How do you grip a surface that mixes greasy helix side chains with a polar glutamine and glycine-rich loops offering little but backbone? Nonpolar groups need snug packing, while any polar group that loses its water needs a new hydrogen-bond partner. That is the problem facing this nanobody on the amidotransferase component of para-aminobenzoate synthase from Bacillota.

Target sequence: MHKLIGITADVFFTPSSVINENHADFVPRDAVNAVLATGGIPVSLPHLPADQVDGLLSRLDGIIFTGGPDIDPTLFGEDPVPALGLTYRPRDLFEVALAQHAVAQHIPILGICRGMQIINVALGGTLYQDLATQYPSDYRIQHHQHAPGNLPTHHVTVSPSALQRAVGAHPFVNSRHHQAIKTPAPGVRVVARANDGVIEGIETPNVNVQGVQWHPENMWAEDPRQRALFQAFVDRLK

Starting nanobody: QVQLVESGGGLVQAGGSLRLSCAASGSISNIFLRGWYRQAPGKQRELVAAILLTGTINYADSVKGRFTLSRDNAKNTVYLQMNSLKPEDTAVYYCNVRAERGYWGQGTQVTVSS

Structure prediction before any mutation:
């Protein structure tokens, strides 16, 4: 049976010499290829109004929430801090609705980087808007790395969980974020942390929700544990 | 401007009950989350319970089975019934409403004596 896996789109606003659009939704190629490599059928999910979400979900077996711009902190009642980057509220509101309705319908979801963060917000959690200025620790790791996207740069400790069974207890992972989970949503377990304590992974006990702060889609081609993360997700679909 | 008004806090003996309420002073469109958070001295604010747009209610593990979240949409009010209270439940409790922006109440103190 072919499993239909939605991949949430990112947005860009810059036309090029061959693209006449100045506003378009797109999905990352590495996420598409991760779904294909694990036996799923990828489908791009453009940003829809919230009232269209149930019609969409009736056709999907699972959903991957991808990375992208910063999440709008006014959604969880905070004023933007000076270090906040680009936000795009239509995507935030679509993905909030998508996450809530998928959870209510027991459709498995996987959050990657920003995708983990928006799922946390949708379920009631909050974020650090900027780790460099807000994270309360004397020991800090650079989480917005300048290294190539496929290069792992820091360790994560993963506690016993479905995530650990896929990626092991001490994976070495890439990192491209400056926002992070501050308050986890209720019912969501923190299952991975970086050496500075920053939350790097979450899941629910039934694994209907799982998320990671790194970018496994940029590493899976050369790292069998990152491939196993996507395979375990596809294997959970009905 | 919309303000959230919490009420129902106070001092209670361990094993007792309190009912918190949170009412909005005006209309808020497109609410996707209503919830209660708490913050004990020296600790970070944590979510206690939330009701989602779908009607799903999530509870923190520490309160599951003891606290019940409910709502009255006609009165634009959310309630937190807190039973079997423990000293560890002592905190300032904050109402949060999330829509196109989020709103926080000023908080109400709950103190549980041993």
């Amino acid at each position: 049976m072919h499993k239909l896996i939605g991949i949430t789109a990112d947005v860009f606003f810059t036309p090029s010499s061959v693209i006449n659009e100045n506003h378009a939704d797109f999905v990352p190629r590495d996420a598409v290829n991760a779904v294909l490599a694990t036996g799923g059928i990828p489908v791009s999910l453009p940003h829809l109004p919230a009232d269209q979400v149930d019609g969409l979900l009736s056709r999907l077996d699972g959903i991957i929430f991808t990375g992208g711009p910063d999440i709008d902190p006014t959604l969880f009642g905070e004023d933007p801090v000076p270090a906040l980057g680009l936000t795009y509220r239509p995507r935030d509101l679509f993905e909030v609705a998508l996450a809530q309705h998928a959870v209510a319908q027991h459709i498995p979801i996987l959050g990657i980087c920003r995708g983990m963060q928006i799922i946390n917000v949708a379920l009631g959690g909050t974020l650090y808007q900027d780790l460099a200025t807000q994270y309360p620790s004397d020991y800090r790791i650079q989480h917005h790395q300048h290294a190539p996207g496929n290069l792992p740069t820091h360790h994560v400790t993963v506690s016993p969980s479905a995530l650990q069974r896929a990626v092991g207890a001490h994976p070495f992972v890439n990192s491209r974020h400056h926002q992070a989970i501050k308050t986890p949503a209720p019912g969501v377990r923190v299952v991975a942390r970086a050496n500075d304590g920053v939350i790097e992974g979450i899941e629910t006990p039934n694994v209907n929700v799982q998320g990671v702060q790194w970018h496994p889609e940029n590493m899976w081609a050369e790292d069998p544990r990152q491939r196993a993360l996507f395979q375990a997700f596809v294997d959970r679909l009905k | 401007q919309v303000q959230l008004v919490e009420s129902g806090g106070g001092l209670v003996q361990a094993g007792g009950s309190l009912r918190l309420s949170c009412a909005a002073s005006g209309s808020i469109s497109n609410i996707f989350l209503r919830g209660w958070y708490r913050q004990a001295p020296g600790k970070q604010r944590e979510l206690v319970a939330a009701i989602l747009l779908t009607g799903t209610i999530n509870y923190a593990d520490s309160v599951k089975g003891r606290f019940t979240l409910s709502r009255d949409n006609a009165k634009n009010t959310v309630y937190l019934q807190m039973n079997s209270l423990k000293p560890e439940d002592t905190a300032v409790y904050y109402c949060n409403v999330r829509a196109e922006r989020g709103y926080w109440g000023q908080g109400t103190q709950v103190t549980v004596s041993s």

All structures and outcomes here are computed predictions about the interface, not measurements. Numbering is sequential along each chain rather than following an antibody scheme. Each candidate is built from and compared with the template, meaning the best design so far.

## Candidate 1: Y103R

Y103R, in CDR3, is predicted to be very harmful. The tyrosine makes no steady contact with the target, yet with arginine the nanobody cannot be placed reliably. The contacts do not explain this, and the starting design remains the template.

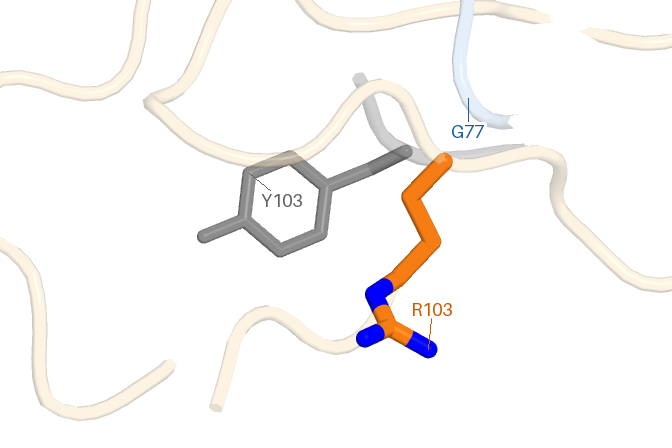
Y103R laid onto the template's pose near target G77, with the old side chain gray, the new one orange and the target blue. Here and below, any dashes link polar atoms that lie close in one sampled model; the text follows the consensus of the predictions, so the two can differ.

## Candidate 2: T56I

Predicted affinity is about the same with the CDR2 mutation T56I. Threonine only grazes target A104, whereas the larger, nonpolar isoleucine settles against it. That extra contact is apparently too little to matter alone, so the template stands.

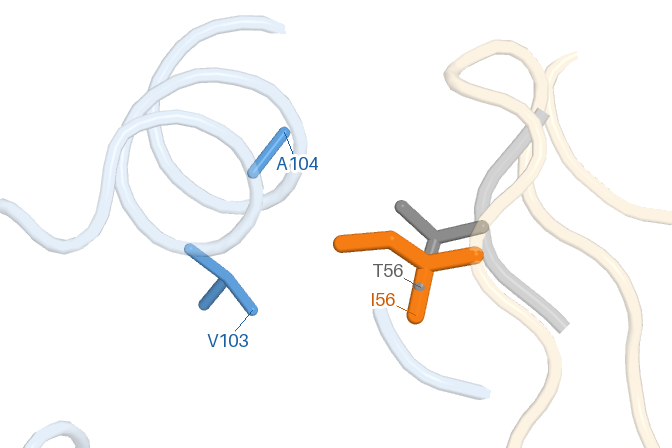
T56I beside target V103 and A104.

## Candidate 3: L53S+T56I

Together, L53S+T56I are predicted to be helpful, and both enter the template. In CDR2, I56 again rests against target A104. Binder position 53 keeps its backbone hydrogen bond to target Q100, and serine adds a side-chain bond to the same glutamine, which leucine cannot make.

Since T56I alone changes little, the new hydrogen bond is the likelier cause. L53S is not tested separately, though, so the two may cooperate.

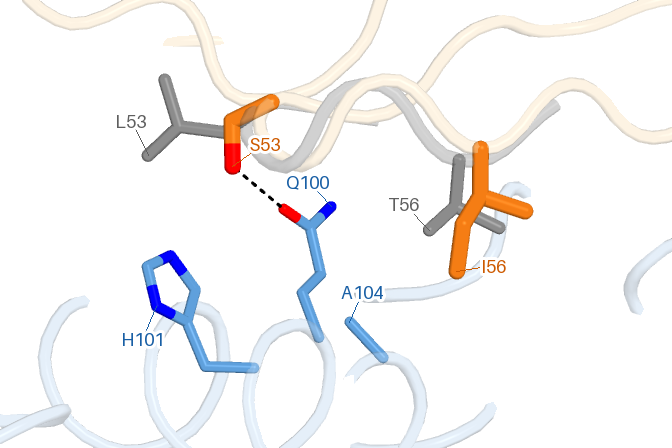
L53S+T56I with target Q100, H101 and A104.

## Candidate 4: F32W

With F32W in CDR1, predicted affinity is higher, and the mutation is carried forward. Phenylalanine lies against target V96 and Q100. Tryptophan keeps V96 and the backbone hydrogen bond to Q100, but trades packing against Q100 for target A122.

The larger ring probably fits this nonpolar patch between helices better, enough to outweigh binder E100 losing contact with target L93.

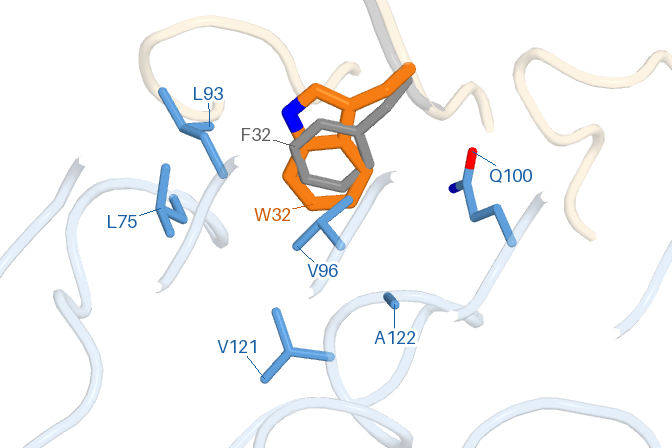
F32W among target L75, L93, V96, Q100, V121 and A122.

## Candidate 5: Y59N

Y59N is predicted to be harmless but brings no gain, so it is not kept. Both residues at this CDR2 position merely brush target P186 and G187, suggesting that the ring contributes little. Binder R101 also loses its contact with target T74, at no evident cost.

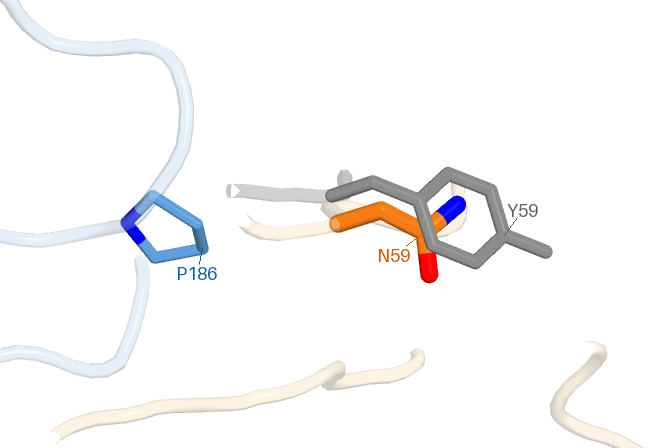
Y59N near target P186.

## Candidate 6: L52F+R98L

Predicted affinity is far lower for L52F+R98L, and the pair is discarded. In the template, L52 of CDR2 sits against target Q100 and L123. R98 of CDR3 lies along target F76 and G124 and hydrogen-bonds to the backbone of V121, G124 and G125.

The candidate has no trustworthy modelled pose. Losing the arginine's bonds is the obvious suspect, but this double mutation cannot assign blame.

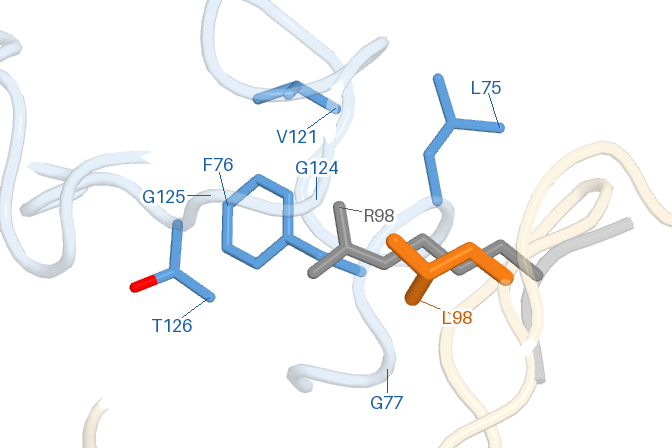
R98L from the double mutant, laid onto the template's pose by target F76, V121, G124 and G125.

## Candidate 7: R98L

On its own, R98L is predicted to be severely harmful, leaving the template unchanged. The nanobody adopts a different pose, with leucine against target Q100, V103 and A104 instead of the arginine's former partners.

Arginine can donate hydrogen bonds to several backbone carbonyls at once, which suits the spot where a target helix ends in a glycine loop. Leucine's side chain donates none, so the mutation probably removes an anchor.

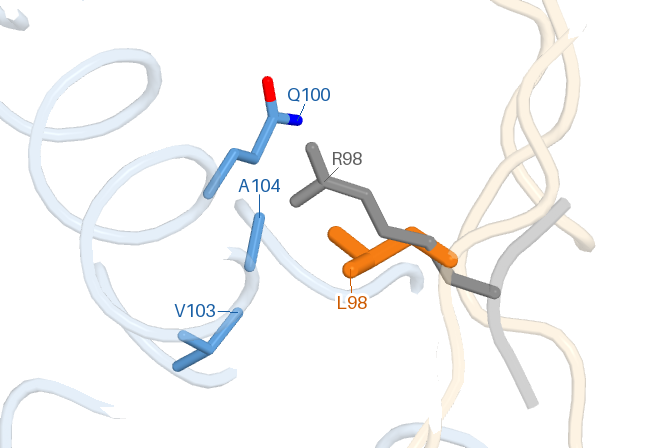
R98L with the old binder laid onto the new pose, by target Q100, V103 and A104.

## Candidate 8: L52Q

L52Q leaves predicted affinity essentially unchanged and is not adopted. Glutamine still touches target Q100 but gives up L123. Elsewhere, binder L33 gains contact with target G124, while binder S53 loses its backbone bond to Q100. These shifts may roughly cancel.

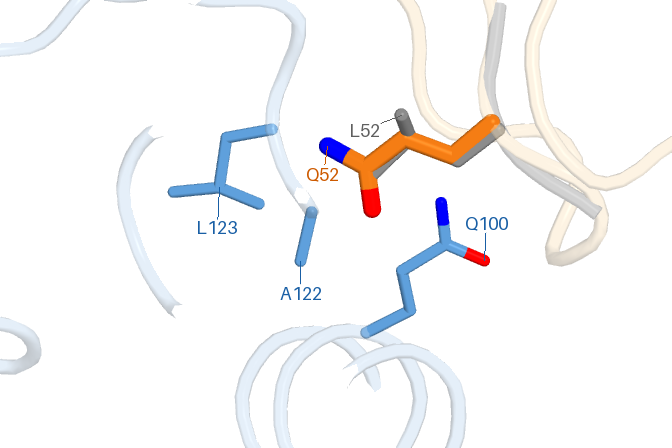
L52Q with target Q100, A122 and L123.

## Candidate 9: L52F

Taken alone, L52F is predicted to be harmless, with no gain to carry forward. Phenylalanine meets target Q100 and L123 just as leucine does, so there seems to be room for a ring but no reward for bulk alone. This further implicates R98L in candidate 6.

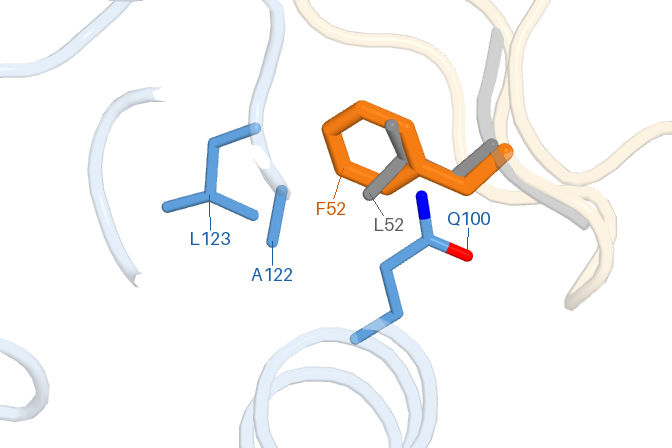
L52F beside target Q100, A122 and L123.

## Candidate 10: Y59F

Y59F makes no real difference to predicted affinity, and the template keeps tyrosine. With or without its hydroxyl, the ring only skims target P186 and G187. Together with Y59N, this suggests a peripheral position.

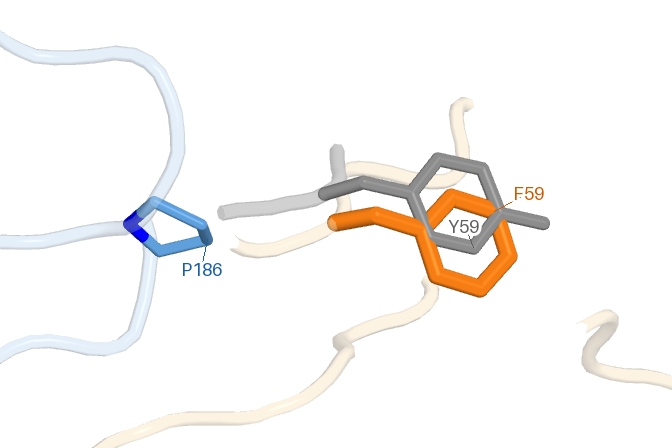
Y59F near target P186.

## Candidate 11: T54V

The CDR2 mutation T54V is predicted to be neutral and is left out. Valine has nearly threonine's shape and meets the same target residues, Q100, H101 and A104. Binder W32 and I56 gain contacts with target Q100 and V103, respectively, but binder S53 loses its backbone bond to Q100, perhaps offsetting them.

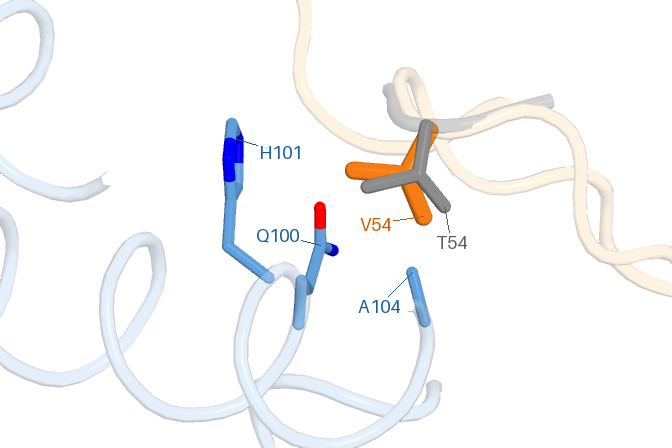
T54V against target Q100, H101 and A104.

## Candidate 12: L52Y

L52Y is predicted to be helpful and joins the template. Tyrosine preserves leucine's packing against target Q100 and L123 and adds a hydrogen bond to the L123 backbone.

Phenylalanine supplies the ring without any benefit, so the hydroxyl is the likely cause. Polarity alone seems insufficient, since glutamine makes no such bond. The rigid ring probably holds its donor where the backbone can accept it.

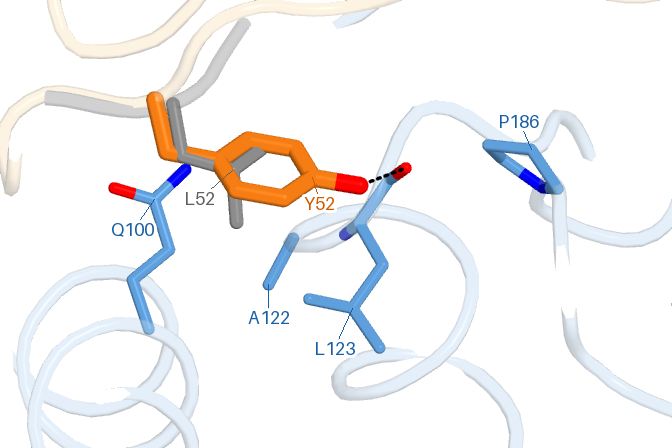
L52Y with target Q100, A122, L123 and P186.

## Candidate 13: I56F

Predicted affinity is lower with I56F, so isoleucine stays. It nestles against target A104, whereas phenylalanine finds no lasting contact. Threonine barely reaches A104 and does about as well as isoleucine in the starting design, so lost packing may not be the whole story. The ring may also be awkward to accommodate.

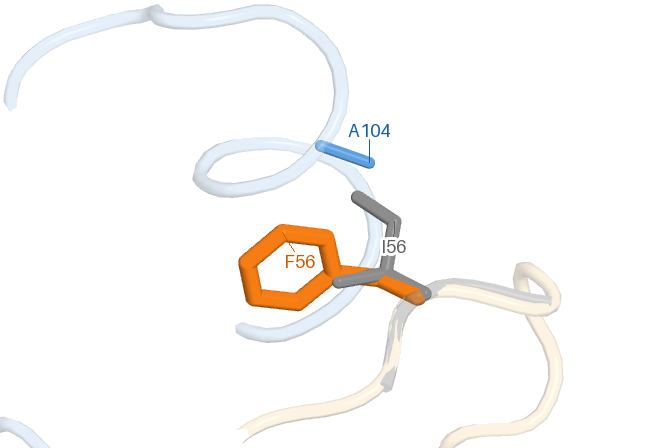
I56F near target A104.

## Candidate 14: R98L

In the template that now carries Y52, R98L is again predicted to be very harmful and is rejected. Arginine's bonds to the backbone of target V121, G124 and G125 are unavailable to leucine, and no dependable pose emerges. The tyrosine's added bond evidently cannot compensate.

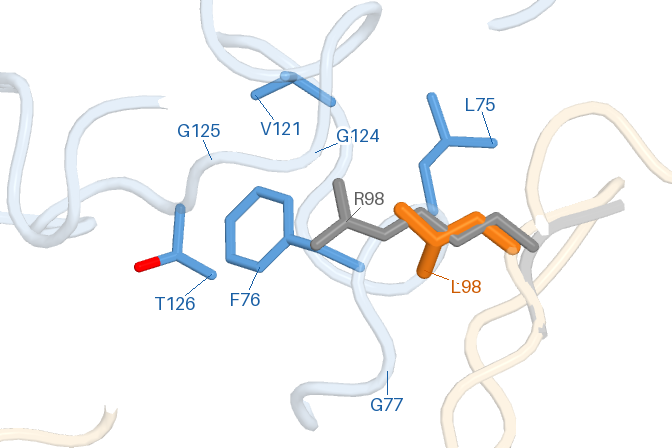
R98L laid onto the template's pose among target F76, V121, G124 and G125.

## What this target wants

The best design is candidate 12, carrying F32W+L52Y+L53S+T56I. Its predicted affinity is far higher than the starting nanobody's, and its interface is modelled with confidence.

Final sequence: QVQLVESGGGLVQAGGSLRLSCAASGSISNIWLRGWYRQAPGKQRELVAAIYSTGIINYADSVKGRFTLSRDNAKNTVYLQMNSLKPEDTAVYYCNVRAERGYWGQGTQVTVSS

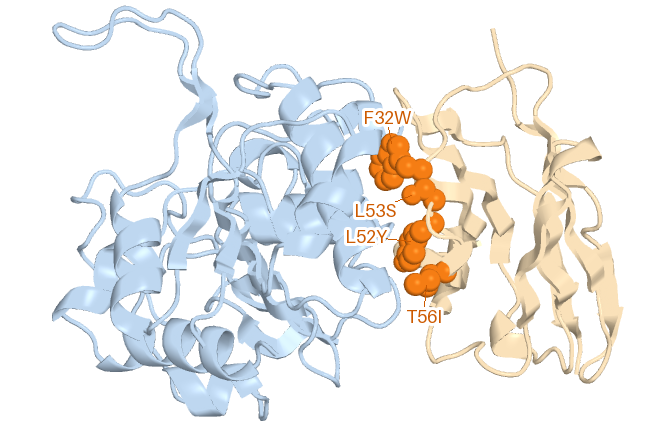
The whole final complex, with the target pale blue, the binder pale orange and the mutated side chains as orange spheres.

Above all, the predictions favor arginine at binder position 98, bonded to the backbone of target V121, G124 and G125. Tyrosine at 52 extends that backbone recognition to L123. They also favor a large aromatic at 32, where tryptophan ends up against target L75, V96 and A122. Along the helix bearing target Q100 and A104, the preferred combination is a small hydrogen-bonding residue at 53 with compact, branched residues at 54 and 56.

Binder framework residues Y37, Q44, L47 and W104 also contact the target, as do E100 and G102 in CDR3, though their importance is untested. Position 59 tolerates both replacements tried without benefiting.

The predictions argue against leucine at 98, a bulky ring at 56 and arginine at 103, where even a residue with no steady target contact is costly to replace in this way.